Designing a minibinder against a plant DC-UbP/UBTD2 N-terminal domain-containing protein

How can a small protein grip a surface that is partly charged and partly greasy? This mostly helical site, on a DC-UbP/UBTD2 N-terminal domain-containing protein from green plants, posed that problem by setting acidic and basic side chains beside alanines, leucine and isoleucines. Burying nonpolar surface is generally favorable, whereas stripping water from an unpaired charge is costly.

Target sequence: MGCAGSSQTKGDGTLKKVRKPKPWKHPQPLTKSQLLQLREEFWDTAPHYGGRKEIWDALRAASEADISLAQAIVDSAGVIVQNADLTICYDERGAKYELPKYVLSEPTNLIRES

Starting binder, 63 residues: SSESFKILRMFIFLLQIFEKNRKRMSKEEAEKILETMKELIEKAESRIMRRIMENLYKQLLNQ

Co-folded model of the target and the binder:
């Protein structure tokens, strides 16, 4: 039974492939403008509670990118992905980064403006 | 802080443009994009951010 890590840590098979969160509903329906404001408030405040600003910036860039680019960004930042949807990650120092689903994808009950 | 993220966002935008248009660009267009990306790496405020951008740049060149 092989749970042991490799002798090298670069690019081994223990990194999870990034994917989008599963479909989800926000407790209250949101407009796109409200969602964007919630996202901005999160990114402005999260660095005050821990972690490194540069890792927060990389995670923000990854959240805005398609899946393949998001993977490249997190790999380049040395981020360890615990949950493939990026909701839980760690940096090289072991600091934990928790991302709410609303910064990573749109809820299924988003209010559309026509 | 917002300046640091804007630099990263611009770098990512150029990377995406380069990747999507790699086969269609003239040599001159490609060189301008790559040069601008290197200038943005030099503007990175921290060693960590510069390392991230350099890693992405090296990945791009290895394609």
């Amino acid at each position: 039974m092989g749970c042991a890590g490799s002798s090298q840590t670069k690019g081994d098979g223990t990194l999870k492939k990034v994917r989008k969160p599963k479909p989800w509903k926000h407790p209250q329906p949101l407009t796109k403008s409200q969602l964007l404001q919630l996202r901005e408030e999160f990114w402005d405040t999260a660095p005050h509670y821990g972690g490194r600003k540069e890792i927060w910036d990389a995670l923000r860039a990854a959240s805005e990118a398609d899946i393949s680019l998001a993977q490249a960004i997190v790999d380049s930042a040395g981020v360890i992905v615990q949950n493939a949807d990026l909701t839980i990650c760690y940096d090289e120092r072991g600091a934990k980064y928790e991302l709410p689903k609303y910064v990573l994808s749109e809820p299924t009950n988003l209010i559309r403006e026509s | 802080s917002s300046e640091s993220f804007k630099i990263l966002r611009m770098f990512i935008f150029l990377l995406q443009i380069f990747e999507k248009n790699r086969k269609r660009m003239s040599k001159e267009e490609a060189e301008k994009i790559l040069e601008t990306m290197k200038e943005l790496i030099e503007k990175a405020e921290s060693r960590i951010m510069r390392r991230i951008m350099e890693n992405l740049y090296k990945q791009l060149l290895n394609q």

All structures and effects described here came from computation, and none from experiment. The binder met the target mainly through helices 1 and 3. Each variant was compared with the parent sequence, meaning the best design up to that point, and its edits were kept only where stated.

Variant 1. I12F enlarged a helix 1 residue that had rested on target I73. In its presence, predicted binding appeared greatly diminished. The ring reached target L69 as well as I73, but binder F5 lost target D57 and contacts shifted around binder I48 and M49. The extra bulk probably disturbed the seating of both helices.

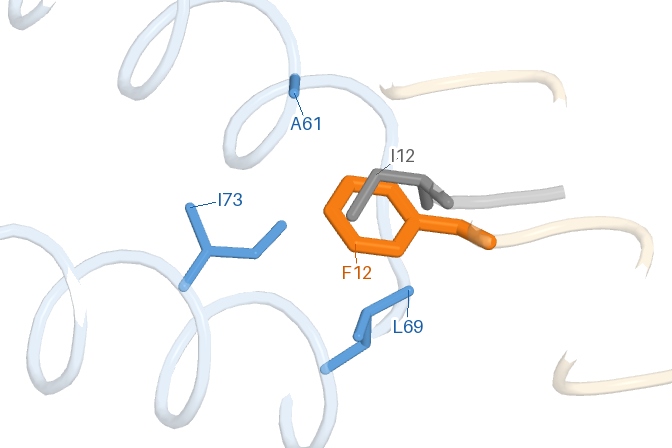
I12F is shown near target A61, L69 and I73, with the old side chain in gray, the new one in orange and target residues in blue. Here and below, any dashes link polar atoms that lie close in one sampled model; the text follows the consensus of the predictions, so the two can differ.

Variant 2. I52F/L56F altered helix 3, where I52 had touched target S76 and A77, and L56 had touched target A72, I73 and S76. With these edits engineered in, the binder was predicted to be a far looser partner. No reliable bound arrangement emerged. Crowding was plausible, but this variant alone could not assign it to either ring.

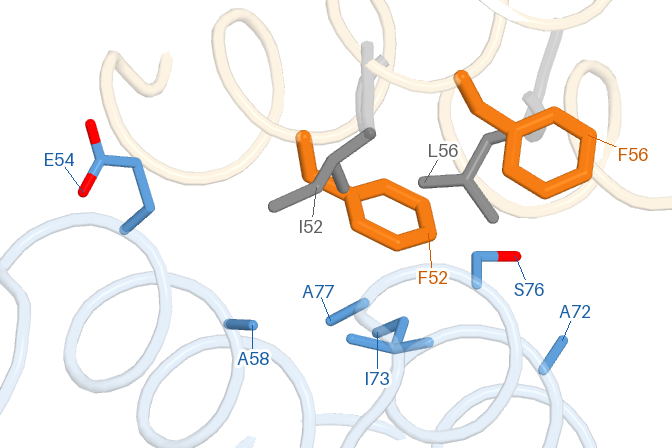
I52F/L56F is shown with target E54, A58, A72, I73, S76 and A77.

Variant 3. R9N replaced a helix 1 arginine that had formed a salt bridge with target E64 while lying near the like charge of target R60. The binder bearing it was expected to stick less well than the parent sequence. Asparagine made no lasting contact, suggesting that the salt bridge had outweighed the repulsion.

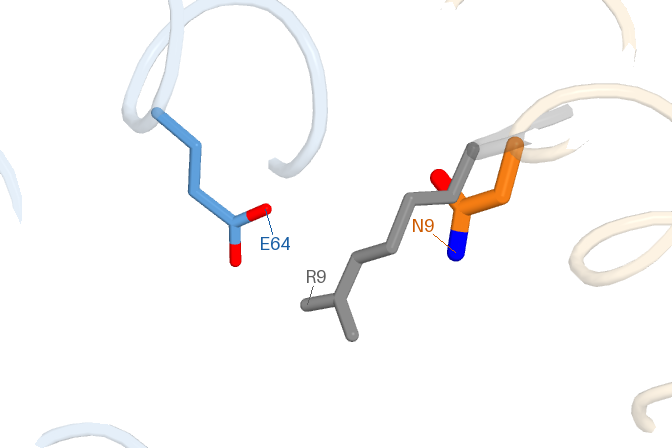
R9N is shown with target E64.

Variant 4. L8Q put an amide on helix 1 where leucine had lain against target D57 and A61. Predicted affinity went sharply down. The binder could not be placed with confidence, perhaps because a polar group was a poor cover for the methyl of A61.

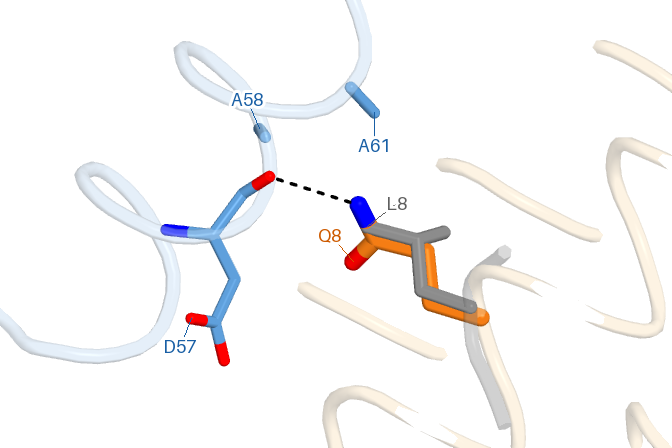
L8Q is shown with target D57, A58 and A61.

Variant 5. I52M exchanged the branched side chain over target S76 and A77 for a longer, flexible one. Binding appeared diminished in the model. Methionine kept those neighbors and added target A58, so greater reach was not enough. A compact, branched shape may have fitted better.

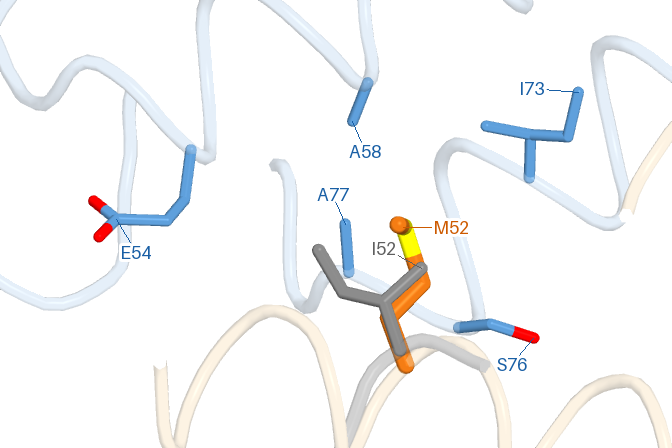
I52M is shown with target E54, A58, I73, S76 and A77.

Variant 6. L56F, now alone, replaced the leucine lying on target A72, I73 and S76. The target was predicted to find this a much looser partner. Again the complex had no dependable structure. This edit thus sufficed for a large loss, possibly because a rigid ring could not settle against the target helix.

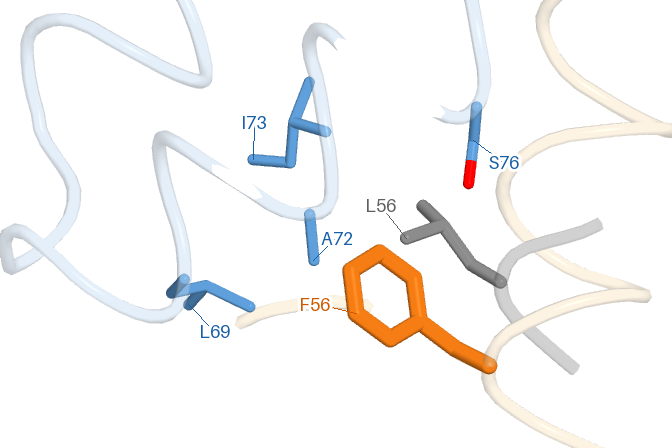
L56F is shown with target L69, A72, I73 and S76.

Variant 7. F5V shrank a helix 1 residue that had spanned target D57, R60 and A61. The binder was computed to hold on less well than its parent. Valine retained only D57, although binder I48 gained target I55. The ring had probably been useful for covering the alanine and the hydrocarbon stem of the arginine.

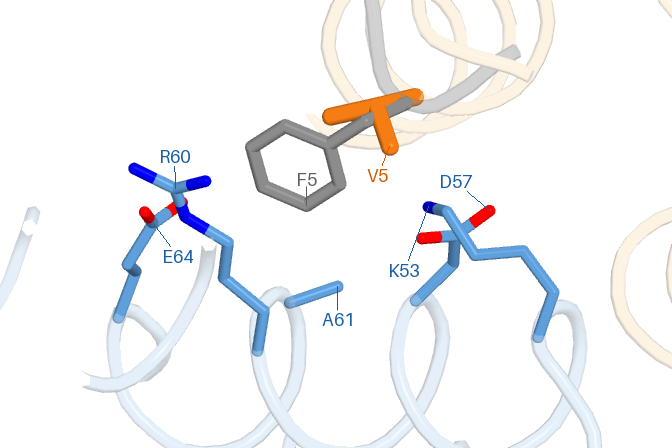
F5V is shown with target K53, D57, R60, A61 and E64.

Variant 8. I48R introduced a charge on helix 3, where isoleucine had leaned on target R52 and E54. Predicted affinity fell steeply. The arginine kept both contacts and paired with target E92, but binder R51 lost its own bridge to E92. The edit apparently just traded one salt bridge for another while bringing positive charge close to target R52.

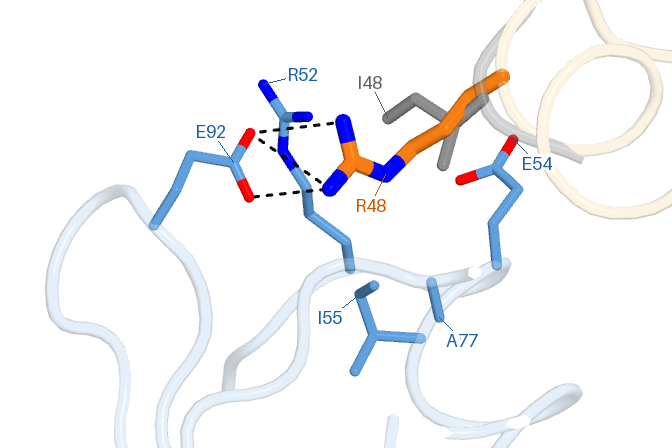
I48R is shown with target R52, E54, I55, A77 and E92.

Variant 9. M49L changed a helix 3 methionine that had touched target E54. With leucine present, predicted binding appeared enhanced. Leucine lay against target D57, while binder I48 gained target I55 and A77, and binder L56 gained target L69. The shorter, branched residue may have let the whole helix settle more snugly. M49L entered the parent sequence.

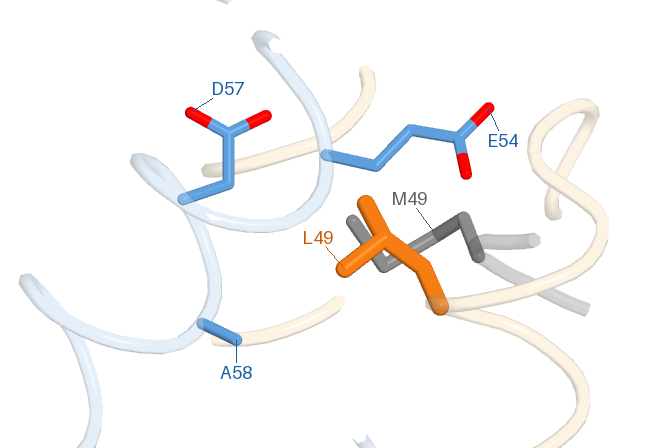
M49L is shown with target E54, D57 and A58.

Variant 10. N55H substituted a ring for the helix 3 amide resting on target S76. The resulting binder was predicted to be a looser partner. Histidine still touched S76, and the contacts offered no clear explanation.

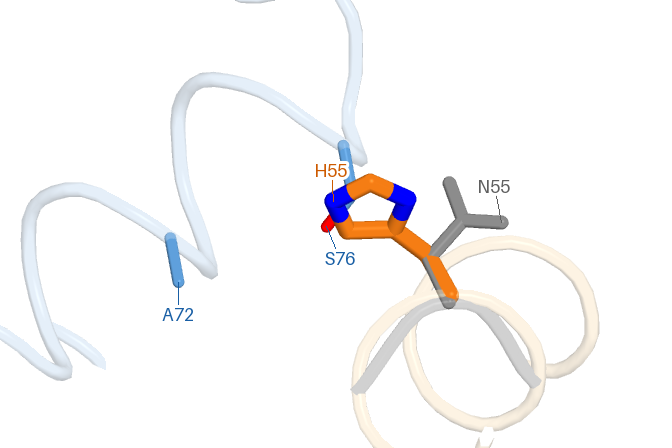
N55H is shown with target A72 and S76.

Variant 11. S46E changed a loop serine that had sat against target E54. This binder was expected to stick about as well as the parent sequence. Glutamate kept the contact despite the like charge, perhaps because a loop left room for water to screen it. Serine was retained.

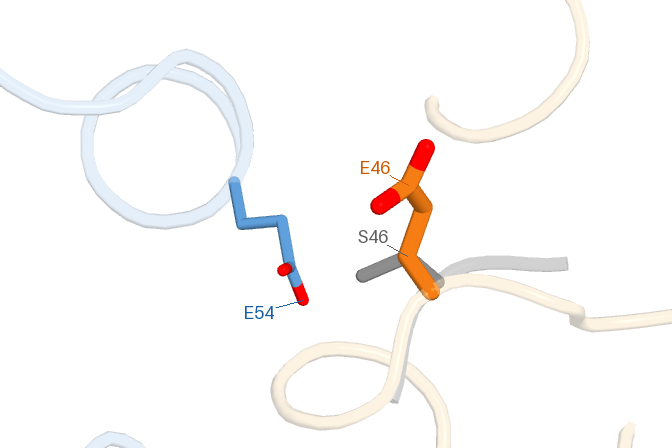
S46E is shown with target E54.

Variant 12. I52F was tried without L56F, in a parent whose I52 touched target I73, S76 and A77. Predicted affinity dropped sharply, and no trustworthy docking was found. Together with the methionine result, this suggested little room for a longer or bulkier side chain.

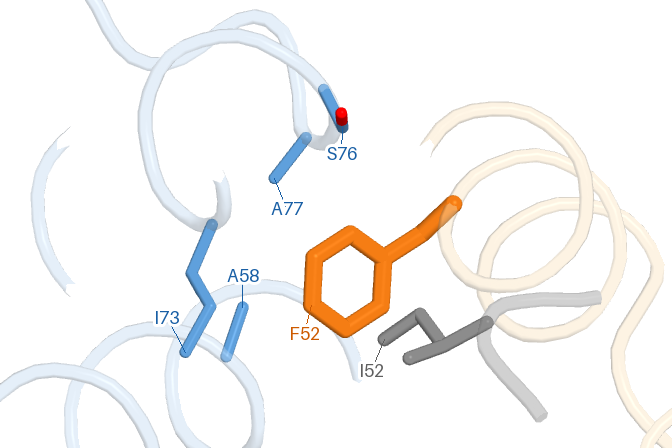
I52F is shown with target A58, I73, S76 and A77.

Variant 13. L15F/I52V enlarged a helix 1 leucine that had only grazed target L69, and trimmed the isoleucine on target I73, S76 and A77. In the presence of both edits, modelled binding appeared enhanced. F15 lay properly against L69, and V52 kept the neighbors of isoleucine. Better coverage of L69, an easier fit at position 52, or both could have been responsible. The pair was carried forward.

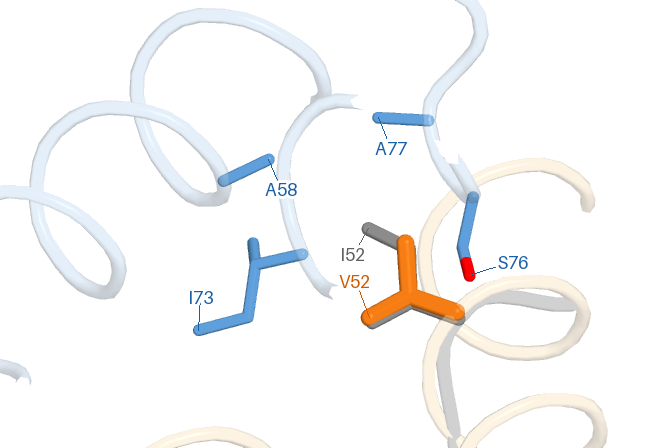
The I52V edit is shown with target A58, I73, S76 and A77.

Variant 14. L49Y replaced the leucine that by now nestled against target E54, D57 and A58. The target was predicted to find this binder a far looser partner. Tyrosine hydrogen-bonded to D57 but no longer touched A58, and binder F5 lost target A61. The new bond apparently could not pay for the disrupted packing.

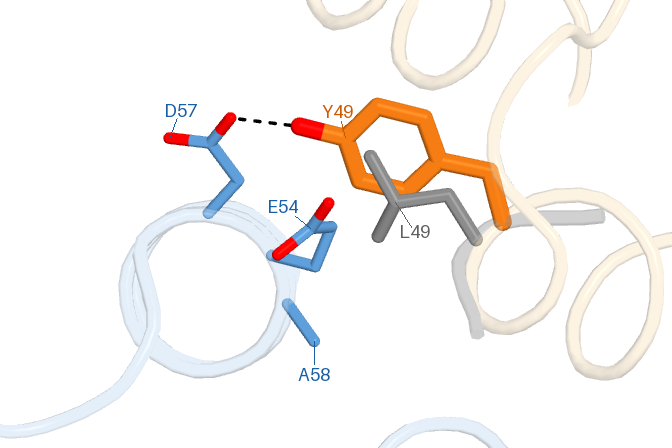
L49Y is shown with target E54, D57 and A58.

Variant 15. N55G removed a side chain that, in this parent, both touched and hydrogen-bonded to target S76. The binder was computed to stick less well. Glycine scarcely reached S76, though binder L56 gained target A72. Since histidine had also fallen short, a small amide probably suited this spot, and glycine may additionally have weakened the helix.

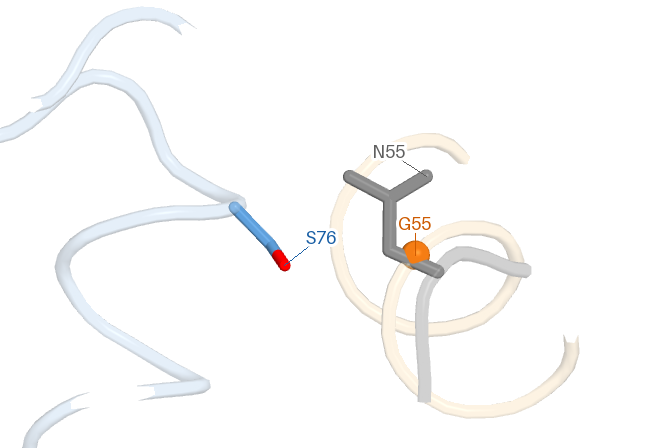
N55G is shown with target S76.

Variant 16. Q16V replaced a helix 1 glutamine that had lain on target L69. Predicted affinity went up. Valine hardly brushed L69, so added contact did not explain the gain, although removing a polar amide from beside a leucine may have helped. The edit was kept.

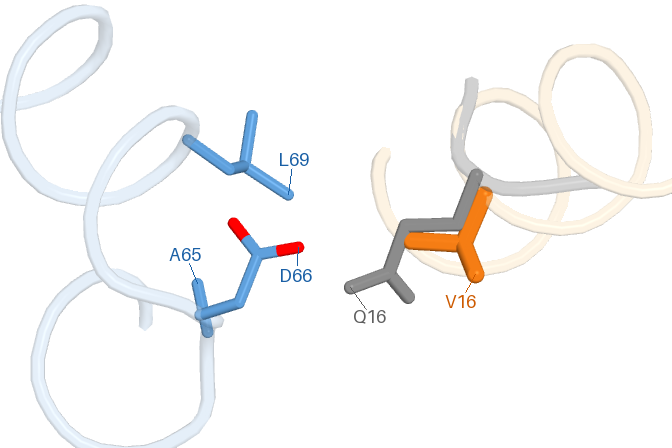
Q16V is shown with target A65, D66 and L69.

The best design overall carried L15F/Q16V/M49L/I52V. Its interface was modelled with confidence, and it was predicted to bind far better than the starting binder.

Final sequence: SSESFKILRMFIFLFVIFEKNRKRMSKEEAEKILETMKELIEKAESRILRRVMENLYKQLLNQ

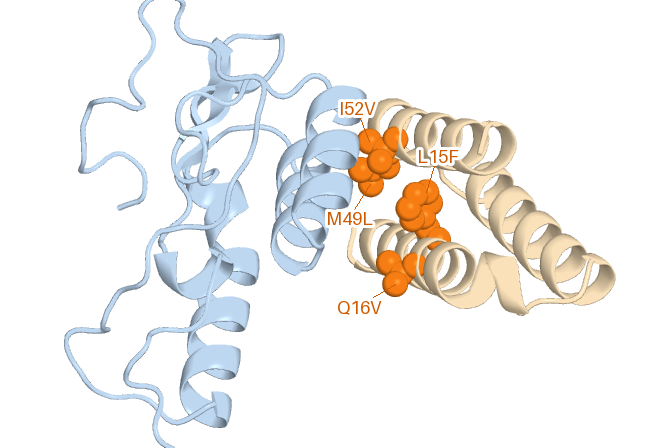
The whole final complex is shown with the target in pale blue, the binder in pale orange and side chains that differ from the start as orange spheres.

For this target, the predictions favored nonpolar side chains of closely matched size. On binder helix 1, that meant an aromatic F5 across target D57, R60 and A61, with aliphatic L8 on A61 and I12 on I73. F15 covered target L69, with a small nonpolar V16 beside it. On helix 3, it meant compact, branched residues: I48 on target E54, I55 and A77, L49 on E54, D57 and A58, V52 on I73, S76 and A77, and L56 on L69. F15 and V52 were supported only as a pair.

The favored designs also kept specific polar partners: binder R9 for target E64, binder R51 for target E92, and binder N55 for target S76. Loop position 46 accepted serine or glutamate. The predictions argued against aromatic rings at binder positions 12, 49, 52 and 56, methionine at 52, glutamine at 8 and arginine at 48, and against shortening F5 or R9 or replacing N55 with histidine or glycine.